# Side-chain chemistry of a minibinder against major sperm protein

This site on major sperm protein isoform beta, from Rhabditida, poses a mixed chemical problem. Nonpolar side chains and accessible backbone lie among charges of both signs, so a binder has to cover greasy surface while accommodating the polar groups around it.

Target sequence: MAQSVPPGDINTQPGSKIVFNAPYDDKHTYHIKITNAGGRRIGWAIKTTNMRRLGVDPPCGVLDPKESVLMAVSCDTFNAATEDLNNDRITIEWTNTPDGAAKQFRREWFQGDGMVRRKNLPIEYNL

Starting minibinder, 65 residues: GVRAEMERQYRLLEGERDLPGFRERADRALARAREVIEEYRGDPDVVARFRQYHVYLEFMRDEAQ

The predicted pose of the binder on its target:
């Protein structure tokens, strides 16, 4: 078991995009279910295109095989008439954890020689 | 407020990541984010945003070489 293996798949629900609905005069929060569909423990982390508008909680974590997490995704108030609503997304990045590592997220796992996988979830803003 | 401070720091660091001293400035921003998380531990919205910010800063610092 000394060989490096690529990370397995994740599943997300929703699987293809995140949808927020007007009006945008109050904060909106929905949840995304992220499931480790692979056979190895993974560390995962979130990047967003808009740190001002898009919040995620938790922003990172560790998932054993078949384990799921509910991640809150929020959209702060904004003026939909004046802001650019195109090209927003959340990117989930994940990699295998080292053998024997404690179940605690370590950013260093993303610096090593192991493969990092990515899944984008575009944001759709209904007006 | 602290959210506006975060946004200003984020924009400055993103524009400066190829400049000398970037990693030190990123480390100071990371330390500041931890301070805000501790000071505002009774405000879950602030804590969640600064945890998110802290993760992003760590990736930015490490990508800068």
């Amino acid at each position: 078991m000394a060989q490096s293996v690529p990370p397995g798949d994740i599943n997300t629900q929703p699987g293809s995009k995140i949808v927020f609905n007007a009006p945008y005069d109050d904060k909106h929060t929905y949840h995304i279910k992220i499931t480790n569909a692979g056979g190895r423990r993974i560390g995962w982390a979130i990047k967003t295109t808009n740190m001002r508008r898009l919040g995620v909680d938790p922003p990172c974590g560790v998932l054993d095989p078949k384990e799921s997490v509910l991640m809150a995704v929020s959209c702060d108030t904004f003026n939909a008439a004046t802001e650019d609503l195109n090209n927003d997304r959340i990117t989930i990045e994940w990699t295998n954890t080292p053998d024997g590592a404690a179940k605690q997220f370590r950013r260093e796992w993303f610096q090593g020689d192991g493969m990092v996988r990515r899944k984008n979830l575009p944001i759709e803003y209904n007006l | 407020g602290v959210r506006a401070e975060m946004e200003r720091q984020y924009r400055l660091l993103e524009g400066e990541r190829d400049l000398p001293g970037f990693r030190e400035r990123a480390d100071r921003a990371l330390a500041r984010a931890r301070e805000v998380i501790e000071e505002y531990r009774g405000d879950p919205d602030v804590v969640a945003r600064f945890r998110q910010y802290h993760v992003y800063l760590e990736f930015m610092r490490d990508e800068a070489q």

The binder has three helices. Helix 3 runs across the target's strands and loops, while helix 1 meets the target loop carrying M51 and R52. All structures and binding outcomes here are computed predictions, not laboratory measurements. Each candidate makes one or more swaps in the current lead, the best binder up to that point.

## The middle of helix 3 and its neighbours

The first candidate is A29->G + Q52->M + Y56->N. Binder A29, in helix 2, has no persistent target contact, and Y56 rests on target M51. Binder Q52 lies against target M51, G55 and V56 and hydrogen-bonds to the backbone of L54 and V56. Predicted affinity increases, and this becomes the current lead. Binder M52 keeps the packing without the hydrogen bonds, N56 still meets target M51, and G29 stays out of contact. Binder L13 and F59 gain target M51 and F105, respectively, while binder R3 loses its salt bridge to target D76. Better nonpolar packing may explain the gain, but no swap is isolated.

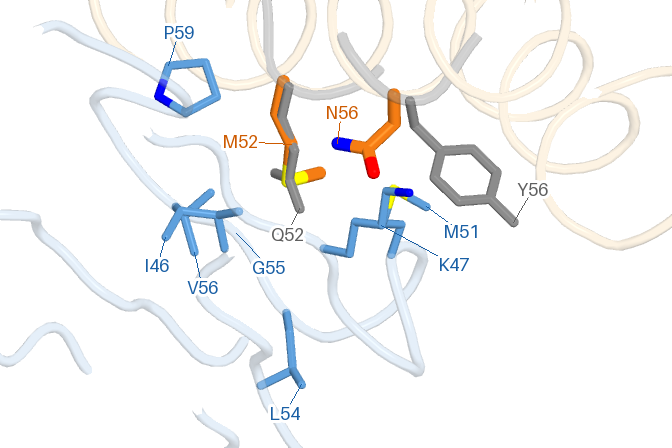
Binder Q52->M + Y56->N near target M51, G55 and V56, with old side chains gray, new ones orange and target residues blue. The close-ups each come from a single predicted structure, whose polar contacts are dashed; only those that persist from model to model count as bonds in the text.

Y10->K + R49->Y changes a tyrosine that touches target M51 and R52, and an arginine that pairs with target D76 and hydrogen-bonds to the M51 backbone, close to the like charge of target K27. Predicted affinity decreases sharply. The binder can no longer be placed reliably, so its new contacts are unknown. Loss of the arginine's charge pair is a plausible cause, although the lysine may contribute.

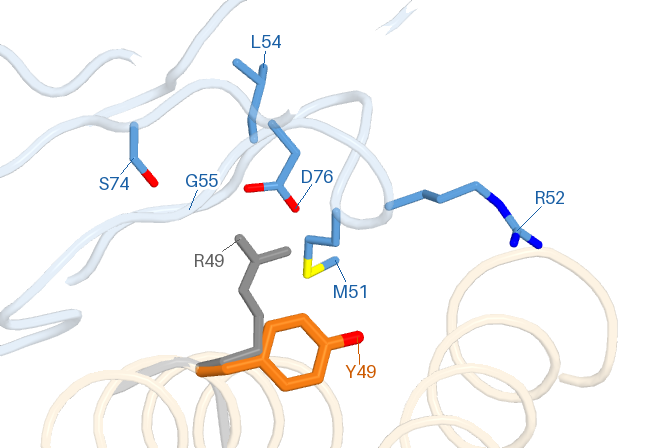
Binder R49->Y, overlaid on the earlier design's pose, near target M51, R52 and D76.

R49->Q alters only that arginine, the partner of target D76 and the M51 backbone. The result is a large decrease in predicted affinity, with no dependable bound arrangement. Glutamine can donate hydrogen bonds but is shorter and neutral, which suggests that this position needs arginine's charge, its reach, or both.

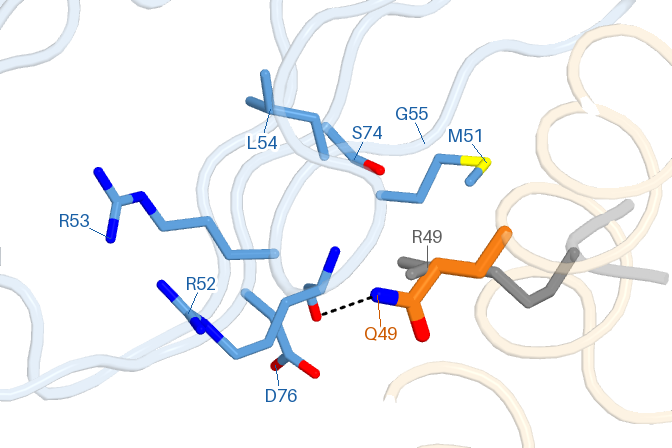
Binder R49->Q beside target M51, L54 and D76.

In M52->Q + V55->F + N56->Q, the outgoing methionine covers target M51, G55 and V56, the valine covers P59 and C60, and the asparagine touches M51. Predicted affinity decreases. Binder Q52 bonds to the target V56 backbone but leaves M51, binder F55 extends to target A45 and F105, and binder Q56 bonds to the target I46 backbone. Meanwhile, binder R51 loses target P59 and binder F59 loses target K47. The added contacts may come at the expense of neighbouring packing.

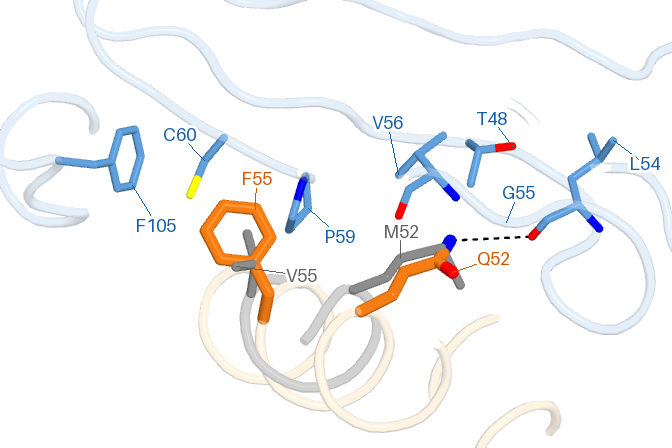
Binder M52->Q + V55->F near target V56, P59, C60 and F105.

M52->L puts another nonpolar residue in place of the methionine over target M51, G55 and V56. This candidate shows a decrease in predicted affinity. Leucine keeps target G55 and V56 but trades M51 for P59, and binder N56 picks up target K47. Hydrophobicity alone appears insufficient, and methionine's flexible, unbranched chain probably follows this surface better.

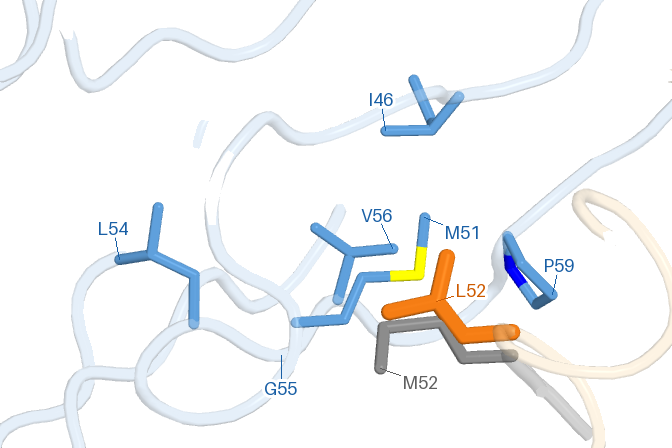
Binder M52->L among target M51, G55, V56 and P59.

The next candidate is Y10->V + V55->A + L57->I. Binder Y10 contacts target M51 and R52, binder V55 contacts target P59 and C60, and binder L57 has no lasting target partner. Predicted affinity decreases greatly, and the binding geometry becomes uncertain. The smaller side chains could leave gaps, for instance over target P59 and C60, but the effects of the swaps cannot be separated.

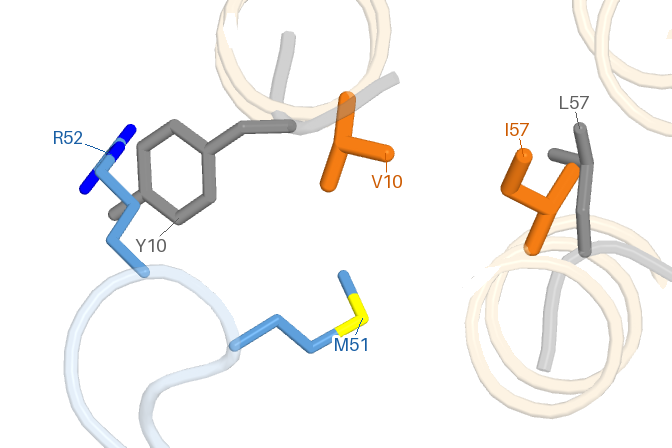
Binder Y10->V + L57->I with target M51 and R52.

M52->E + N56->Q + F59->L replaces two residues that touch target M51, along with a phenylalanine set among target A45, K47, F105, R107 and F110. A steep decrease in predicted affinity follows, leaving no trustworthy model of the complex. Burying glutamate against nonpolar surface and backbone is likely costly, and leucine probably fills less of the aromatic ring's space.

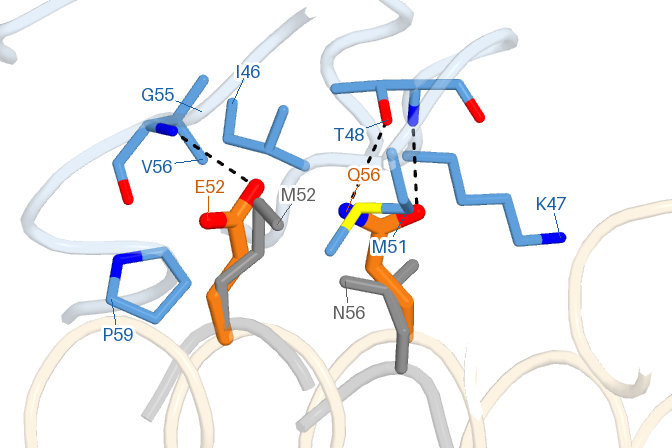
Binder M52->E + N56->Q near target I46, M51, G55 and V56.

R51->D + V55->L changes two binder residues that lean on target P59, with the valine also touching C60. Predicted affinity decreases markedly, and no reliable placement emerges. The new aspartate may be repelled by nearby target D57, while leucine may fit the valine's space poorly.

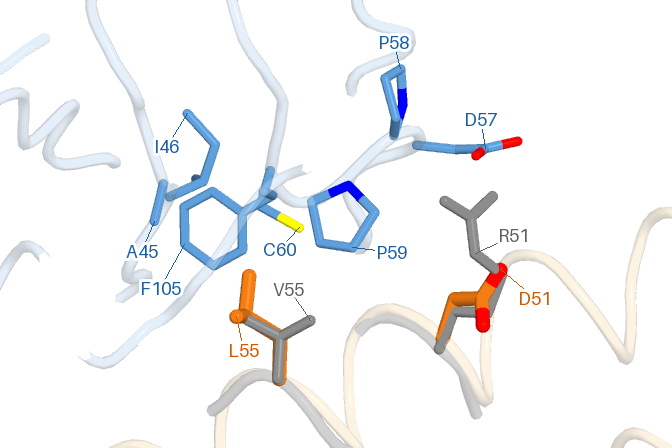
Binder R51->D + V55->L, overlaid on the earlier design's pose, near target D57, P59 and C60.

## Around the target's M51 and R52 loop

M6->R changes a helix 1 methionine that makes no consistent contact with the target. Predicted affinity increases, and the swap joins the current lead. Binder R6 forms a salt bridge with target D76 and a hydrogen bond to the target R52 backbone. Binder R49 and Y53 also gain hydrogen bonds, to the backbone of target L54 and M51, respectively. The long cationic side chain seems to tie helix 1 to the region that helix 3 already engages.

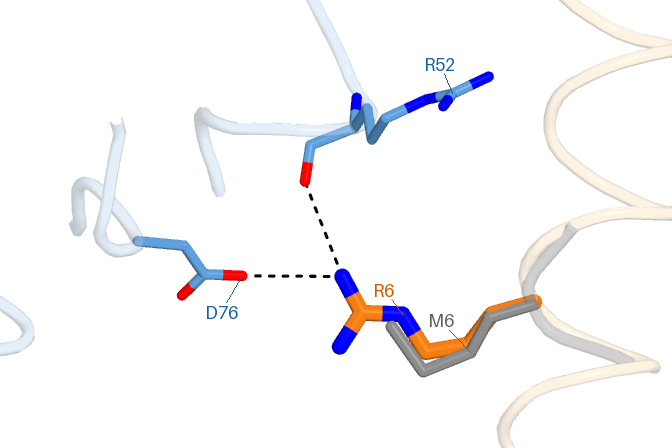
Binder M6->R with target R52 and D76.

On this background, M52->V shortens the side chain lying across target M51, G55 and V56. There is a large decrease in predicted affinity, and the binder's position is unresolved. Valine probably cannot span the same surface, and its branching next to the backbone is less favorable in a helix.

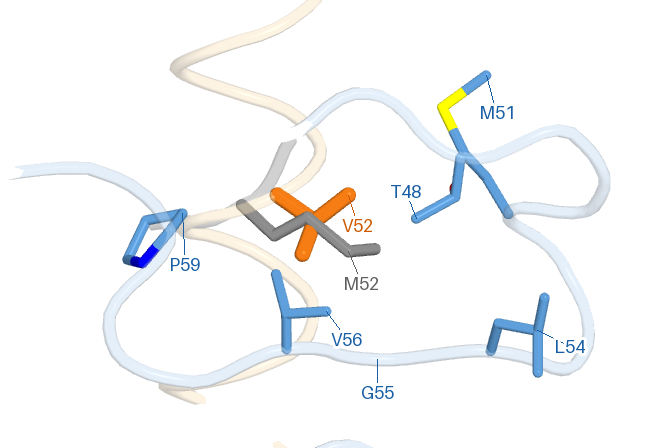
Binder M52->V near target M51, G55 and V56.

Y10->S + M60->A removes the ring that contacts target M51 and R52 and trims a methionine with no regular target contact. Predicted affinity increases, so both swaps are carried forward. Binder S10 touches only target R52, and binder A60 remains off the interface. The contacts do not explain the gain. They do show that tyrosine is dispensable here, so the earlier decreases involving binder position 10 may owe more to the accompanying swaps.

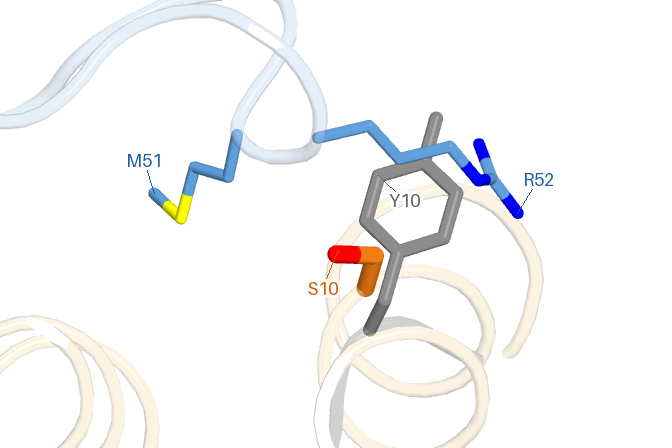
Binder Y10->S beside target M51 and R52.

L13->V shortens a helix 1 residue resting on target M51. Predicted affinity is essentially unchanged, and the current lead keeps leucine. Valine still reaches target M51, while binder E14 gains contact with target N50 and M51, including a hydrogen bond to the N50 backbone. Either aliphatic residue seems adequate here.

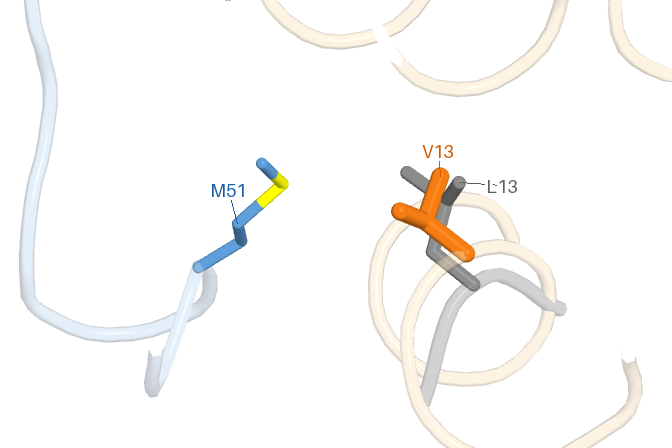
Binder L13->V next to target M51.

## The charged rim and adjoining core

R11->K + E58->D preserves both charges. Binder R11 sits near the like-charged target R52, and binder E58 lies against target R107 in a salt bridge. Predicted affinity stays about level, and neither swap is kept. Binder K11 has no stable target contact, and D58 retains the salt bridge, although binder D62 stops packing against target R107. A shorter acid appears able to serve the same purpose.

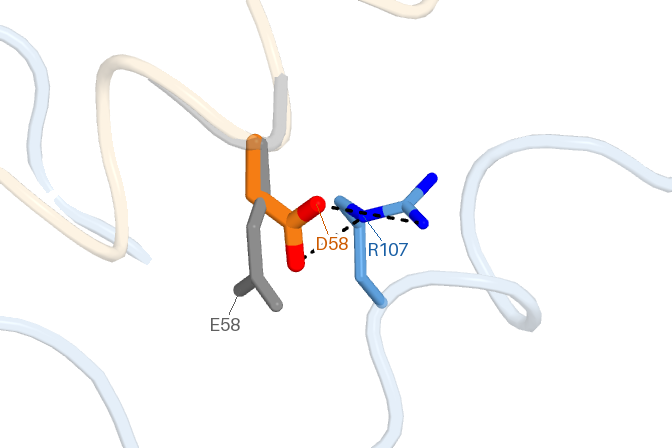
Binder E58->D with target R107.

R11->Y + E58->W puts aromatic rings at the same positions, opposite target R52 and R107. Predicted affinity decreases strongly. The tyrosine only grazes target R52, and the tryptophan contacts R107 without a salt bridge. Binder F59 loses target F105 and R107, and binder R6 loses its backbone hydrogen bond. Removing the acid and disturbing the neighbouring phenylalanine are likely costs, though the tyrosine's share is unknown.

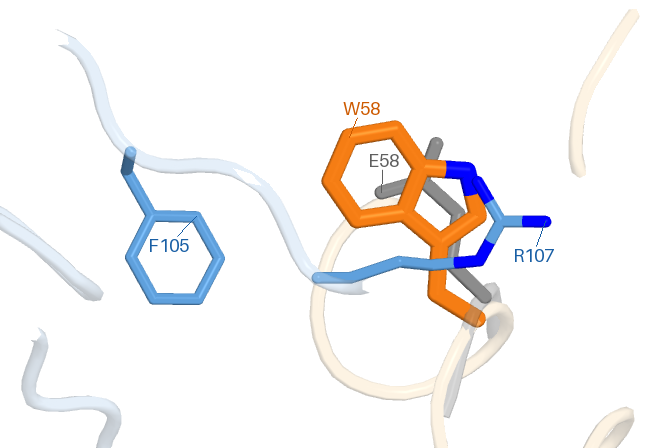
Binder E58->W near target F105 and R107.

E7->V + D45->Y + Y53->F alters a salt bridge to target R52, a faint contact with target K27, and a tyrosine that both touches target M51 and bonds to its backbone. The decrease in predicted affinity is large. Binder Y45 now lies against target K27 and hydrogen-bonds to D76, but binder V7 hardly reaches target R52, and binder F53 keeps only its packing. Backbone hydrogen bonds from binder R6 to target R52 and from binder R49 to target L54 disappear as others form. The lost polar contacts around the loop probably outweigh the new ones.

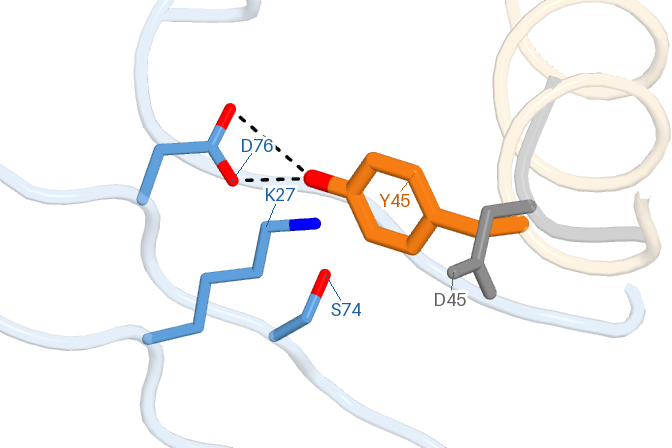
Binder D45->Y with target K27, S74 and D76.

R11->D + A48->D introduces acids in place of the arginine near target R52 and an alanine touching target D57. Predicted affinity decreases substantially. Binder D11 gains a salt bridge with target R52, but binder D48 presses a negative charge against target D57, and binder V55 loses target C60. Repulsion at this close contact is the likeliest explanation.

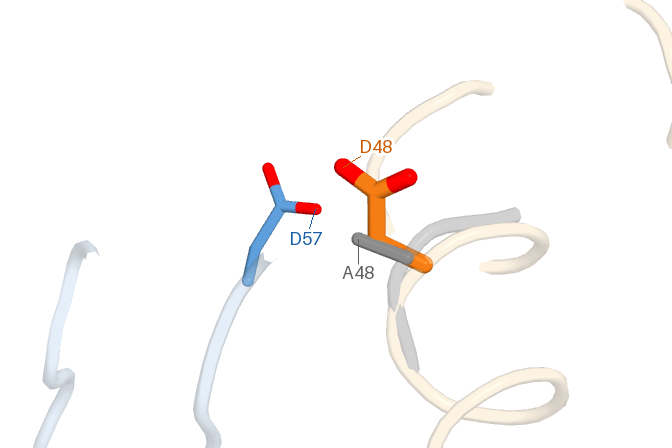
Binder A48->D beside target D57.

R49->Q + M52->W replaces the arginine linking target D76 to the M51 and L54 backbone, and the methionine over target M51, G55 and V56. Predicted affinity decreases by a wide margin. Glutamine retains only the bond to target L54. Tryptophan spreads onto target I46, K47, T48, L54 and P59 and bonds to the I46 backbone, while binder V55 loses target P59 and C60. R49->Q was already damaging alone, so the tryptophan's own effect is unclear, but its broad footprint does not compensate.

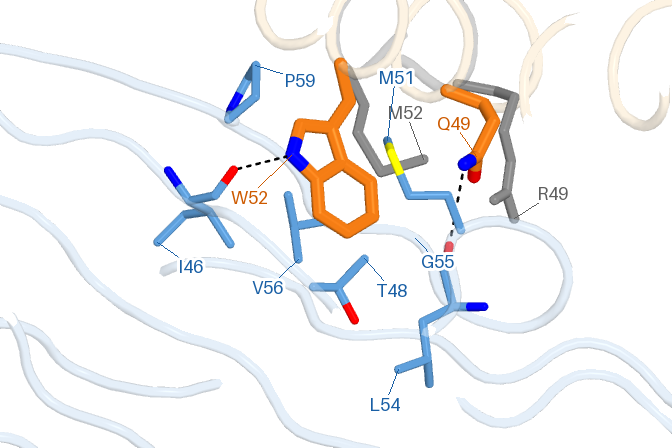
Binder R49->Q + M52->W among target I46, M51, L54, V56 and P59.

M52->L + R61->K changes the same methionine, together with an arginine near the like charge of target R107. Predicted affinity decreases sharply. Leucine touches target M51, G55, V56 and P59, and lysine has no sustained target contact. These contacts do not account for so large a loss. Leucine alone gave a smaller decrease, but on an earlier lead, so the difference cannot be assigned to the lysine.

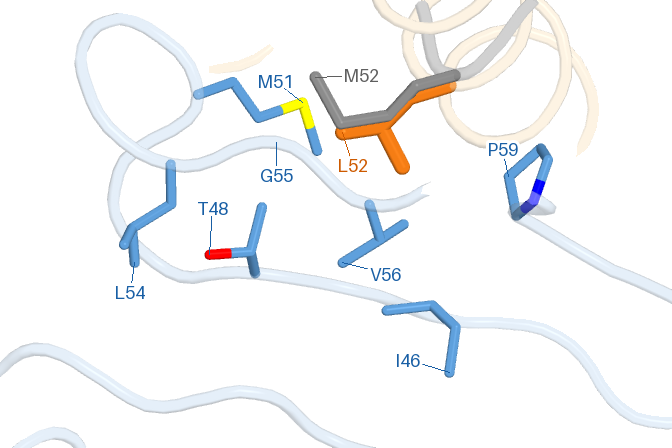
Binder M52->L near target M51, G55, V56 and P59.

## The whole interface

The best design is the lead carrying M6->R + Y10->S + A29->G + Q52->M + Y56->N + M60->A. Its predicted affinity is far higher than that of the starting binder, and its interface is modelled with confidence.

Final sequence: GVRAERERQSRLLEGERDLPGFRERADRGLARAREVIEEYRGDPDVVARFRMYHVNLEFARDEAQ

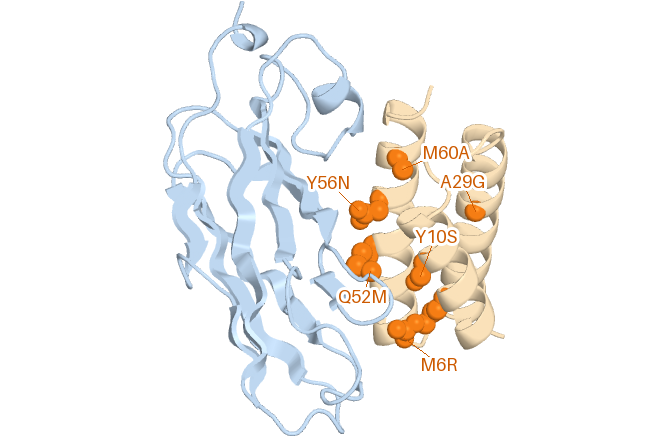
The final complex, with the target pale blue, the binder pale orange and side chains that differ from the start as orange spheres.

The predictions favor a closely fitted nonpolar strip on binder helix 3. Flexible methionine at position 52 covers target M51, G55 and V56, and it outperforms both leucine and valine in single swaps. Compact V55 sits over target P59 and C60, and aromatic F59 lies against target F105 and F110, although support for these two comes only from combined swaps.

Around that strip, the predictions favor arginines at binder positions 6 and 49, each reaching both target D76 and nearby backbone. With less certainty, they favor the hydroxyl of binder Y53 for the target M51 backbone, and acids at binder positions 7 and 58 for target R52 and R107. Binder position 10 can be as small as serine, position 13 accepts leucine or valine, and position 58 accepts either acid.

The changes to avoid, by these predictions, are removing the arginine at binder position 49, branching or charging position 52, placing acids near target D57, and adding bulk that displaces neighbouring contacts. On this surface, a larger footprint does not by itself bring higher predicted affinity.